Designing a Nanobody Against Prophage Pi2 Protein 38

The target is Prophage pi2 protein 38 from Lactobacillales, and the binder is a nanobody, a single antibody domain that meets its target mainly through three loops: CDR1, CDR2 and CDR3. Structures and outcomes alike are computed here, not measured, so real binding may differ from what the model predicts. Residues are numbered sequentially along each chain as shown, not by an antibody numbering scheme.

Target sequence: MNISELRETLGTLDIPVRYRAFNVGEVPGLPYLLYYTTDNQGTLKADNHNYAKVYNLTLELYSEEKDLELEEKLEALLDMNNIEYDTFESYLDTESMYEVAYDITI

Starting nanobody: QVQLQESGGGLVQAGGSLRVSCAASGRTIDRLNMAWFRQAPGKEREFLAAMNRFGDTYYGDSVRGRFTISRDYAKNSVDLQLDGLRPEDTAVYYCAAAVHGIGLDRPDLLAYWGQGTQVTVSS

Backbone model:
């Protein structure tokens, strides 16, 4: 799966989705999702075959309340595409929202 | 737990330059979205410039081309270089920040604020 295909897949969540950041004049409602690459190296050596292009990304889901249904929906999209993920959750006290980060490789 | 401290304000003659600095504590600046505003007496806070945690920069129309936002990792600060200053640039300059990166031009969406630093431009 490439980044273009990931963007299309994430679009099926029916929430605002943006690479890295929204423009300064854009104010999406909660929840919303950001995705971005965590390094600039897109290729690793594959076993005994042609080199494969690999991307390390972080997905960041922001929600006012803990939204288990939305998280399960996102995780199901990742599972259906055979994308392994590690999750990290934070509550941003002053901003009154949850941040759930997913570290993935595609 | 993020705290912001502005510095570098002062009195300057028209056409002059100043550098204002916003030091952050409690979080590194590559994990903060930061913005500069100003407020003159009797006016609303005006957006000047922002830098998101990825280093992307945004400028308000009134200051584009005259002000430059940058960051200094050694000081954990986001700085605003003020060039070509005019008497109408006289204001208190405020630093603001948020962990989430939406609406950096909206004071009501920014969670952390410094105390402000006065910039006065004489004619």
């Amino acid at each position: 799966m490439n980044i273009s295909e990931l963007r299309e897949t994430l679009g099926t969540l029916d929430i605002p989705v943006r690479y890295r950041a929204f423009n300064v004049g854009e104010v999406p409602g909660l929840p919303y999702l950001l995705y971005y690459t965590t390094d600039n190296q897109g290729t690793l050596k594959a076993d005994n075959h042609n080199y494969a292009k690999v991307y390390n990304l972080t997905l960041e889901l922001y929600s006012e309340e803990k939204d288990l249904e939305l998280e399960e929906k996102l995780e199901a999209l990742l599972d259906m595409n055979n994308i392994e993920y590690d999750t990290f959750e934070s509550y941003l006290d002053t901003e009154s929202m949850y941040e759930v980060a997913y570290d993935i490789t595609i | 737990q993020v705290q912001l401290q502005e510095s570098g304000g002062g009195l300057v003659q028209a056409g002059g330059s100043l550098r204002v600095s916003c030091a952050a504590s409690g979080r590194t600046i590559d994990r903060l979205n930061m913005a500069w505003f100003r407020q003159a007496p009797g006016k609303e806070r005006e957006f000047l410039a922002a830098m998101n945690r990825f280093g992307d920069t945004y400028y308000g129309d009134s200051v584009r081309g005259r002000f430059t936002i940058s960051r200094d990792y050694a000081k954990n600060s986001v700085d605003l270089q003020l060039d070509g200053l005019r008497p109408e640039d006289t204001a208190v300059y405020y630093c603001a920040a948020a962990v989430h990166g939406i609406g950096l031009d909206r004071p009501d969406l920014l969670a952390y604020w410094g105390q402000g630093t006065q910039v006065t431009v004489s004619s």

In the starting model, CDR2 and CDR3 make the contacts. In CDR2, the binder's Arg53 forms a salt bridge with the target's Glu60 and a hydrogen bond to its Tyr36, while Phe54 packs against the target's Arg20 and Tyr36. Asp56 pairs with that same Arg20, and Tyr58 rests on Val24. In CDR3, Val99 and His100 lie along the target's Glu95, Ile102 sits among Phe22, Val27, Pro28 and Tyr32, and Leu109 touches Val27. Each design below is compared with the template, meaning the best design so far, which at first is this starting nanobody.

The first design carries the mutation L109I, in CDR3. With L109I installed, the binder is predicted to prove equivalent to the template, which stays as it is. Leu109 packs on the target's Val27, and Ile109 does the same. The two side chains are equally greasy and equal in size, which probably explains the small effect. Nearby, the binder's Leu104 picks up a contact with Val24, with no predicted benefit.

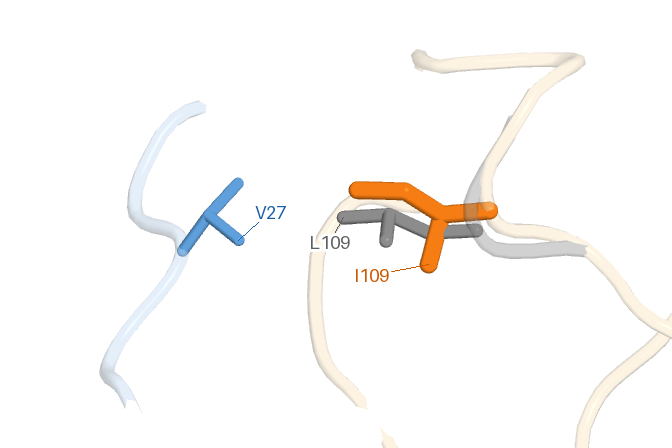
L109I beside the target's Val27, with the old side chain in gray, the new one in orange and the target in blue. Throughout, dashed lines are the polar contacts of just the one model drawn; only those that persist from model to model count as bonds in the text.

The second design combines G103I and Y112H, both in CDR3. Under this pair, predicted affinity for the target goes down by a wide margin, and the template is kept. Gly103 lies close to the target's Val24, Glu26 and Val27, and Tyr112 packs on Thr94. With both mutations in place the model finds no dependable placement for the binder, so there are no new contacts to read. A bulky side chain where glycine had none may be part of the trouble, but the pair cannot be separated.

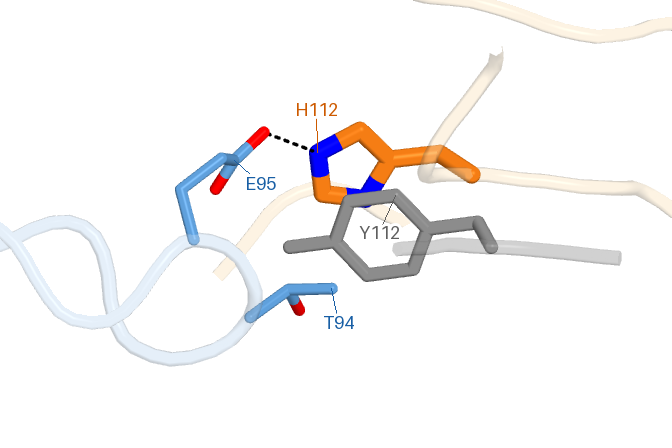
Y112H near the target's Thr94 and Glu95.

The third design carries V99I, in CDR3. The mutation likely favors complex formation, according to the model, and V99I becomes part of the template. Val99 packs on the target's Leu92 and Glu95, and its backbone hydrogen-bonds to Glu95. Ile99 keeps all of this. The binder's Arg53 loses its hydrogen bond to Tyr36, yet the prediction still improves. Isoleucine is slightly larger than valine and may cover Leu92 a little better.

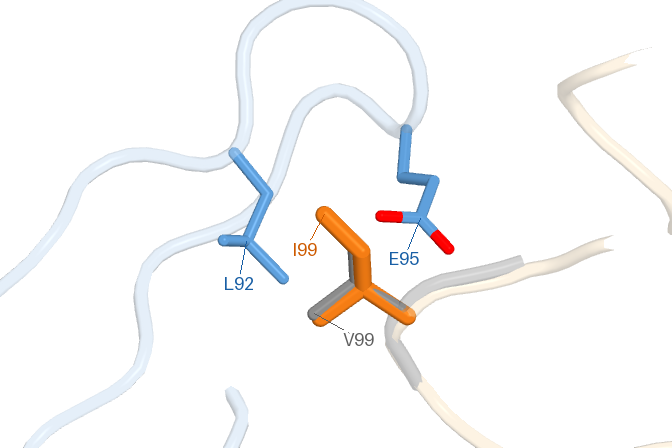
V99I against the target's Leu92 and Glu95.

The fourth design joins F54Y, in CDR2, with I99L, in CDR3. Note re F54Y and I99L: together they are predicted to weaken affinity for the target severely, and the template does not change. Phe54 packs on the target's Arg20 and Tyr36, and Ile99 on Leu92 and Glu95. In the modelled double mutant neither set of contacts can be relied on, because the binder has no settled position. Both changes are modest in size, and nothing here shows which one matters more.

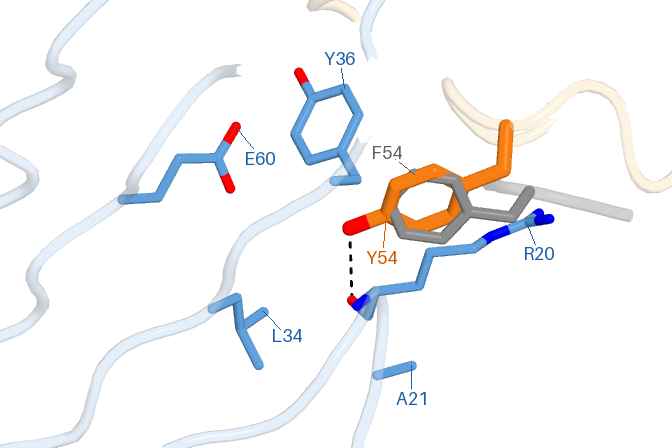
F54Y near the target's Arg20, Ala21, Leu34, Tyr36 and Glu60.

The fifth design carries H100R, in CDR3. Predicted binding after H100R is far worse than that of the template, which remains in use. His100 packs on the target's Tyr62, Glu95 and Met97, hydrogen-bonds to Tyr32, and uses its backbone to hydrogen-bond to Glu95. Arg100 packs instead on Leu30, Tyr32 and Met97, and both contacts with Glu95 disappear. The binder's Arg27 and Arg31, in CDR1, gain salt bridges with the target's Glu99 and Glu60, but these do not rescue the prediction. Arginine is longer than histidine and probably does not fit the same space.

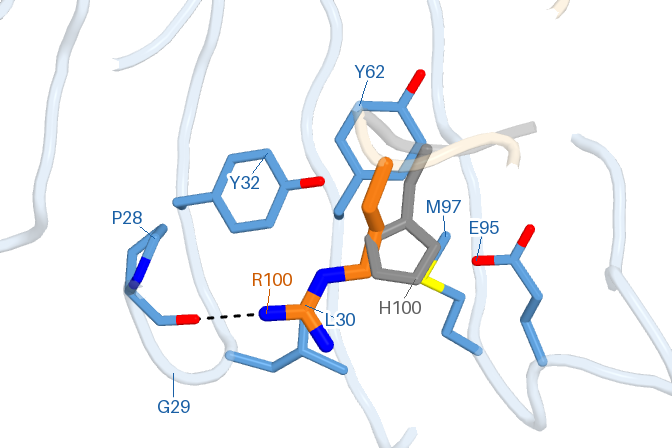
H100R among the target's Pro28, Gly29, Leu30, Tyr32, Tyr62, Glu95 and Met97.

The sixth design carries I102M, in CDR3. With I102M installed, the binder is predicted to prove superior, and the mutation joins the template. Ile102 packs on the target's Val27, Pro28 and Tyr32. Met102 gives up Val27 but reaches Gly29 and Leu30 while keeping Pro28 and Tyr32. Methionine's longer, flexible, nonpolar side chain probably suits this greasy patch. Around it, Arg53 regains its hydrogen bond to Tyr36, and the backbones of Gly101 and Gly103 form hydrogen bonds with Tyr32 and Glu26, whereas His100 loses its packing on Tyr62.

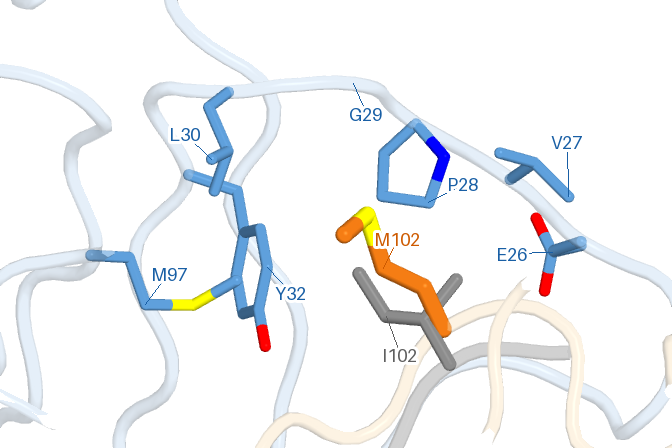
I102M over the target's Glu26, Val27, Pro28, Gly29, Leu30, Tyr32 and Met97.

The seventh design combines D56Q, in CDR2, with R106L, in CDR3. Under these two mutations, predicted affinity goes down sharply, so neither is carried forward. Asp56 forms a salt bridge with the target's Arg20. Gln56 has no charge to offer and only grazes Ala21. At position 106, arginine and leucine alike make only slight contact with Val27. The binder's Leu104 also loses its backbone hydrogen bond with Val24. The contacts do not settle which mutation does the damage.

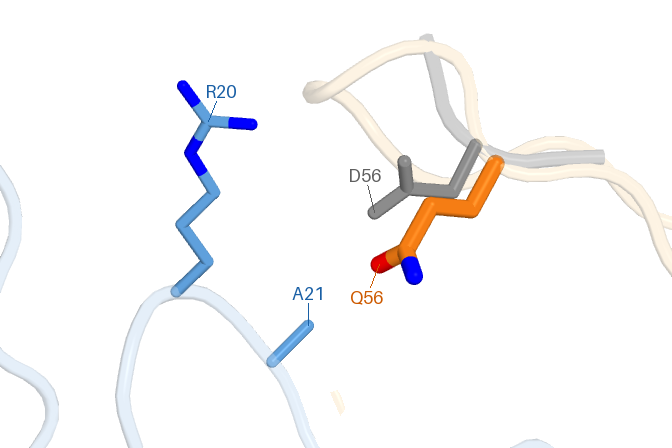
D56Q near the target's Arg20 and Ala21.

The eighth design carries Y58G, in CDR2. The mutation likely leaves complex formation unaffected, the model suggests, and the template stands. Tyr58 packs on the target's Val24, and Gly58, with no side chain, scarcely reaches it. Meanwhile the binder's Ala50 comes to pack on Val24, and the backbone of Phe54 hydrogen-bonds to Arg20. These new contacts may make up for the lost ring.

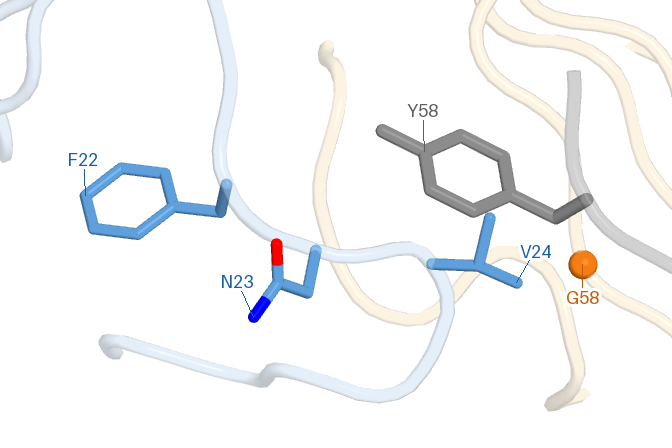
Y58G near the target's Phe22, Asn23 and Val24.

The ninth design makes two neighboring changes in CDR2, D56G and Y58G. Note re D56G and Y58G: the pair is predicted to weaken affinity greatly, and the template is retained. Asp56 supplies the salt bridge with the target's Arg20, and Tyr58 the packing on Val24. With both side chains removed, the model no longer places the binder dependably. Since Y58G alone is tolerated in the same template, the added loss of Asp56 probably tips the balance, leaving this edge of CDR2 with too little to hold it.

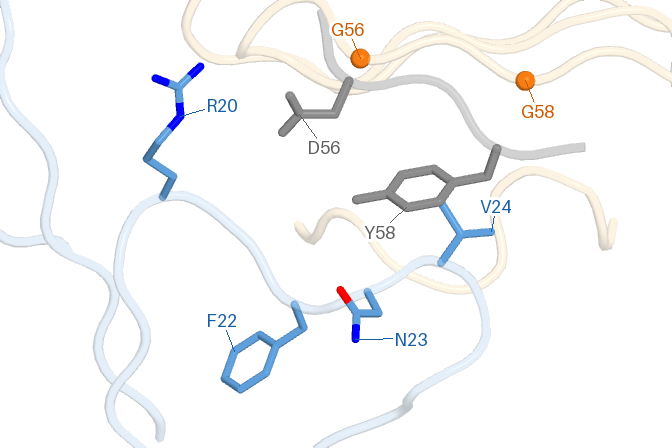
Y58G and D56G near the target's Arg20, Phe22, Asn23 and Val24.

The tenth design carries I99F, in CDR3. Predicted binding after I99F is on par with that of the template, which is unchanged. Phe99 packs on the target's Leu92 and Glu95, just as Ile99 does, and keeps the backbone hydrogen bond to Glu95. The site evidently accepts an aromatic ring in the model, but the larger surface brings no new contact and no predicted gain.

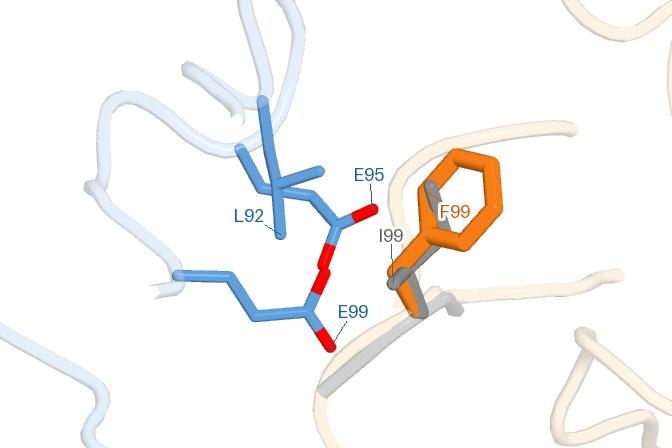
I99F beside the target's Leu92, Glu95 and Glu99.

The eleventh design carries R53W, in CDR2. With R53W installed, the binder is predicted to prove far inferior, and Arg53 stays. Arg53 forms a salt bridge with the target's Glu60 and both hydrogen-bonds to and packs on Tyr36. Tryptophan could in principle stack on a tyrosine, but it has no positive charge to pair with Glu60. The loss of that charge is the likeliest reason that the model finds no stable placement.

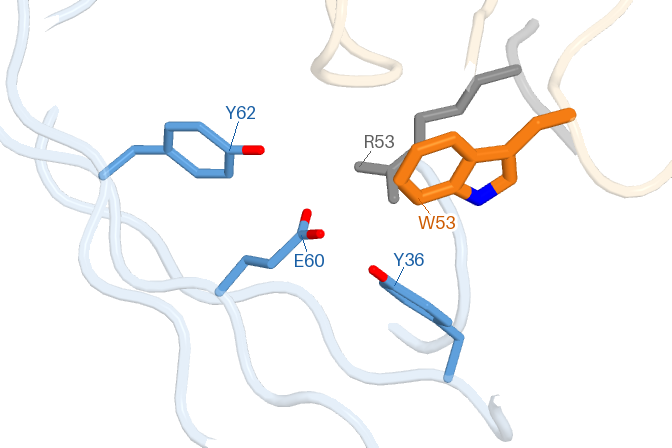
R53W near the target's Tyr36, Glu60 and Tyr62.

The twelfth design combines L104D and R106L, both in CDR3. Under this pair, predicted affinity goes down steeply, and the template is kept. Leu104 forms a backbone-to-backbone hydrogen bond with the target's Val24, while Arg106 lies only lightly against Val27. In the double mutant the binding position is no longer dependable. A charged aspartate in place of a greasy leucine is a plausible cause, though R106L may contribute.

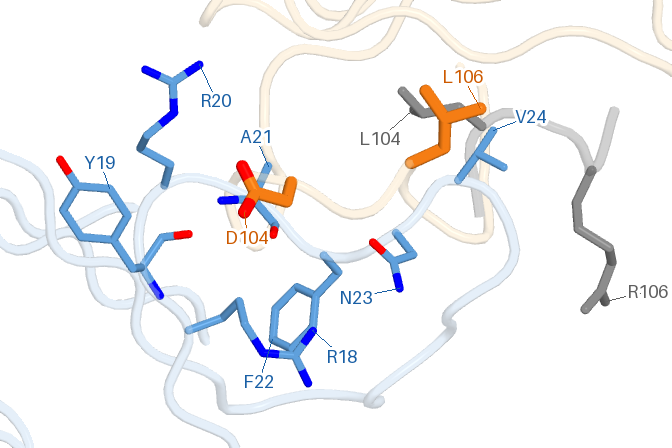
L104D and R106L, laid onto the earlier design's pose, near the target's Arg18, Tyr19, Arg20, Ala21, Phe22, Asn23 and Val24.

The thirteenth design joins F54V, in CDR2, with G103S, in CDR3. The pair likely disfavors complex formation, and by a large margin in the model, so the template does not change. Phe54 packs on the target's Arg20, Ala21 and Tyr36, and Gly103 forms a backbone-to-backbone hydrogen bond with Glu26. With both replaced, no trustworthy arrangement remains. Valine is much smaller than phenylalanine and has no ring, so it probably covers less of this surface, but the share due to G103S is unknown.

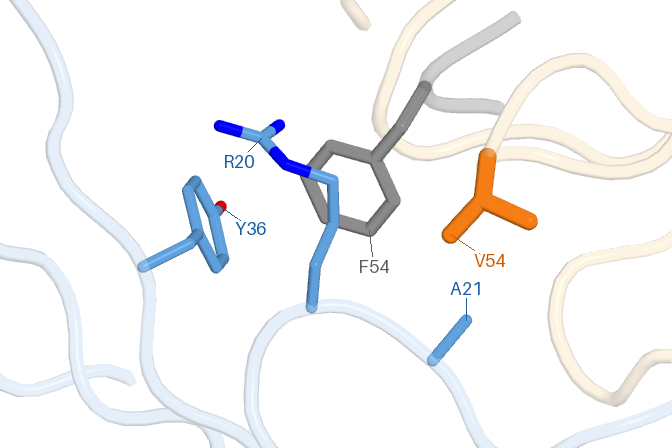
F54V near the target's Arg20, Ala21 and Tyr36.

The fourteenth design combines I29P, in CDR1, with I99H, in CDR3. Note re I29P and I99H: together they are predicted to improve affinity for the target, and both enter the template. Position 29 has no steady contact with the target before or after. His99 keeps the packing on Leu92 and Glu95 and the backbone hydrogen bond to Glu95, and its side chain adds another hydrogen bond to that glutamate. A polar ring beside an acidic residue is a sensible match. The binder's Arg27 also gains a hydrogen bond to the backbone of Tyr91. The gain belongs to the pair, as neither mutation is tested alone.

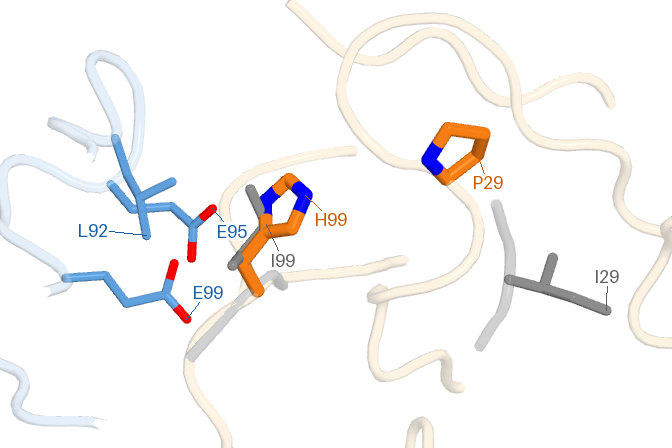
I99H and I29P, with the target's Leu92, Glu95 and Glu99.

The fifteenth design carries F54Y alone, in CDR2. Predicted binding after F54Y is worse than that of the template, so Phe54 is kept. Tyr54 still packs on the target's Arg20, Ala21 and Tyr36. The hydrogen bond made by the backbone of Phe54 to Arg20 gives way to one from the tyrosine side chain to the backbone of Arg20, and the binder's Arg27 gains a hydrogen bond to Ser90. The contacts look nearly as good on paper, so they do not fully explain the decline; the added polar hydroxyl may simply suit this packed site less well.

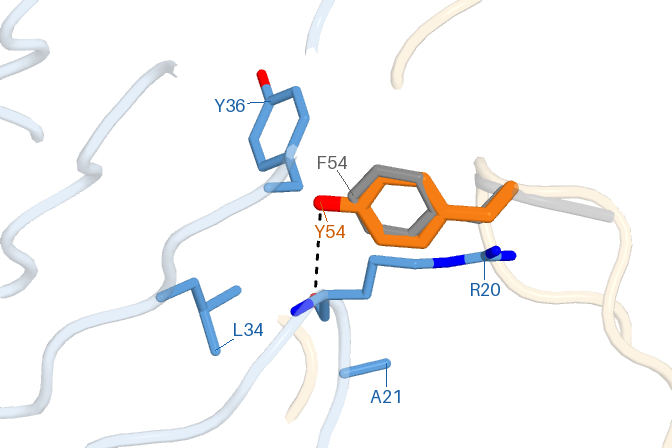
F54Y near the target's Arg20, Ala21, Leu34 and Tyr36.

The sixteenth design combines R31M, in CDR1, with A98Y, in CDR3. With both installed, the binder is predicted to prove far inferior, and the template remains. Arg31 forms salt bridges with the target's Glu60 and Glu99, whereas Met31, which is uncharged, makes no steady contact. Position 98 lies only lightly against Glu95 in either form. The whole binder shifts, and Arg27 and Arg53 lose their hydrogen bonds to Tyr91 and Tyr36. Losing a positive charge that faces two acidic residues is a likely factor, but A98Y may share the blame.

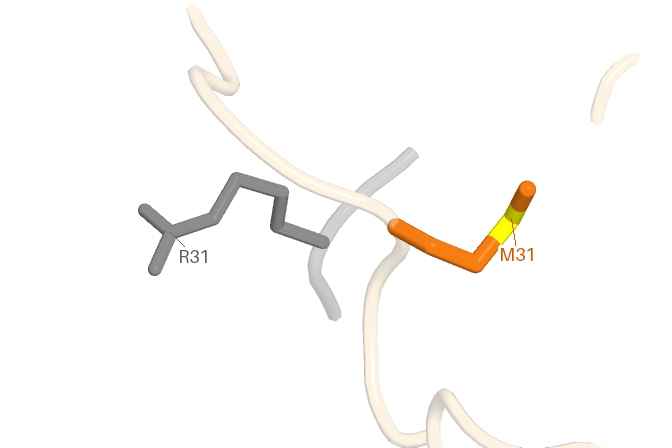
R31M, with the old binder laid onto the new pose; no target residue lies close enough to be drawn.

The seventeenth design carries L104R, in CDR3. Under L104R, predicted affinity goes down drastically, and Leu104 is retained. Its backbone bonds with that of the target's Val24, a contact that does not itself require a leucine side chain. Even so, the model loses its hold on the binding position once arginine is present. A long, charged side chain is probably poorly suited to a place that held a compact, nonpolar one.

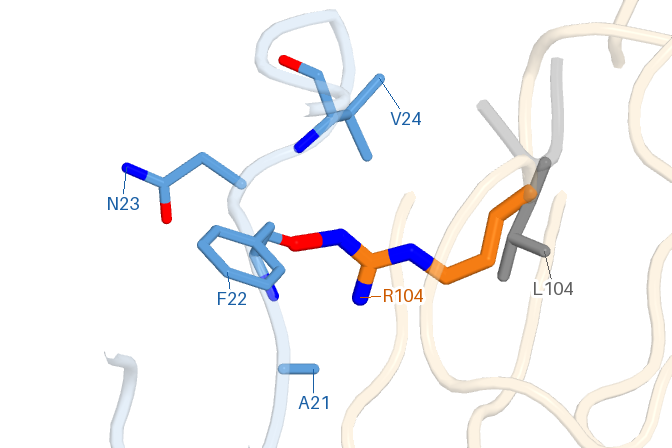
L104R near the target's Ala21, Phe22, Asn23 and Val24.

The eighteenth design carries D56G, in CDR2. On its own, D56G likely leaves complex formation unaffected in the model, and the template stays the same. The salt bridge between Asp56 and the target's Arg20 vanishes, Gly56 makes no steady contact, and Phe54 no longer packs on Ala21. The rest of the interface, including Tyr58 on Val24, presumably carries the load.

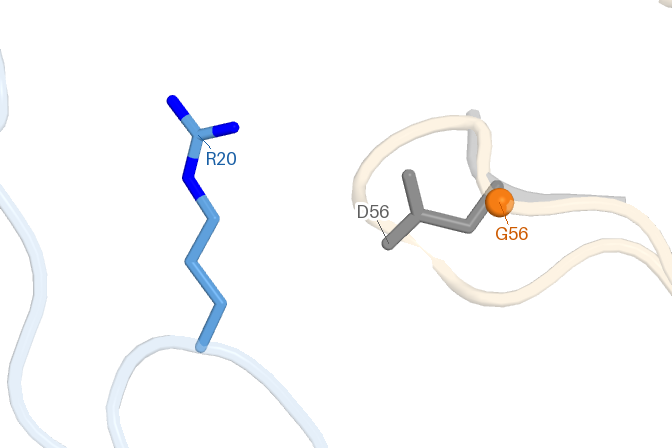
D56G near the target's Arg20.

The nineteenth design carries R106K, in CDR3. Note re R106K: it is predicted to leave affinity for the target as is, and the template is not replaced. Arg106 lies only lightly against Val27, while Lys106 packs on Val27 and hydrogen-bonds to the backbone of Gly25. The binder's Tyr112 also gains a hydrogen bond to Glu95. These additions bring no predicted gain, and the contacts do not say why. Both side chains carry a positive charge, so the change is a mild one.

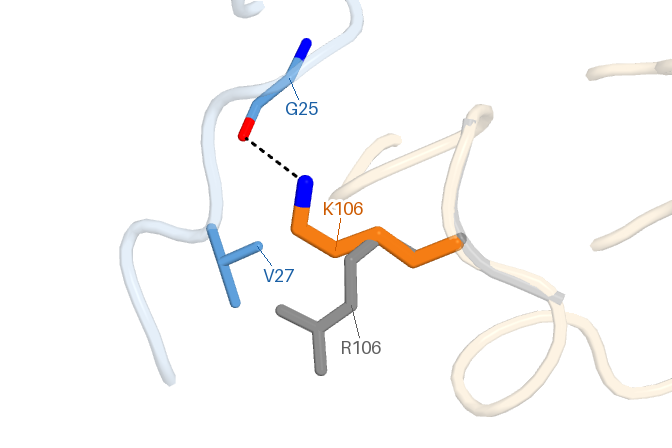
R106K near the target's Gly25 and Val27.

The best design overall is therefore the template formed at the fourteenth design. It differs from the starting nanobody by I29P, V99H and I102M, and is predicted to bind far better.

Final nanobody: QVQLQESGGGLVQAGGSLRVSCAASGRTPDRLNMAWFRQAPGKEREFLAAMNRFGDTYYGDSVRGRFTISRDYAKNSVDLQLDGLRPEDTAVYYCAAAHHGMGLDRPDLLAYWGQGTQVTVSS

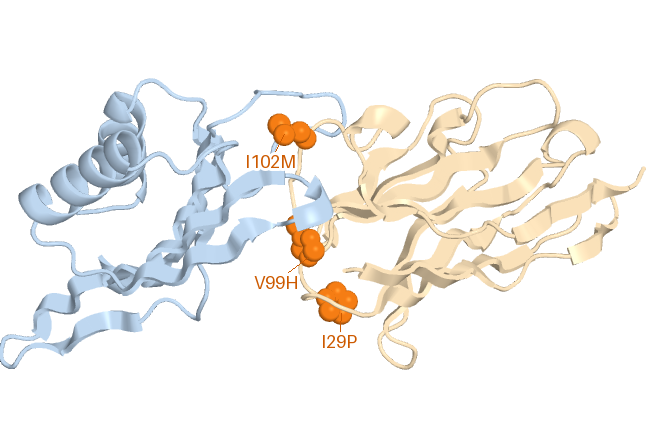
The whole final complex, with the target in pale blue, the binder in pale orange and the side chains that differ from the start as orange spheres.

What does this target want from a binder? The predictions favor positive charge facing its acidic residues. Arg53 of the binder, opposite Glu60, is the clearest case, since tryptophan there is heavily penalized. Arg31, facing Glu60 and Glu99, seems to play a similar part, though it is tested only alongside A98Y. Position 54 favors phenylalanine: tyrosine alone is predicted to be worse, and valine appears only in a failing pair.

In CDR3, position 99 lies against Leu92 and Glu95. Isoleucine is predicted to improve on valine there, phenylalanine matches isoleucine, and histidine looks best, although it arrives together with I29P. Leucine appears only in a poor pair. Position 100 favors histidine, and arginine should be avoided. Position 102 favors a long, nonpolar side chain, and methionine is predicted to surpass isoleucine over Pro28, Gly29, Leu30 and Tyr32. Position 104 favors leucine. Arginine is strongly disfavored, and aspartate fares no better in combination with R106L. Gly103 is best left alone, with the caution that both of its replacements came with a second mutation.

Other positions are more forgiving. Leucine and isoleucine are interchangeable at 109, as are arginine and lysine at 106, while R106L occurs only in failing pairs. Asp56 and Tyr58 can each become glycine without predicted harm, but not both at once. That is a useful general lesson: a contact that seems dispensable alone may matter once its neighbor is gone. Another is that extra contacts do not guarantee a better prediction, as H100R and R106K both show.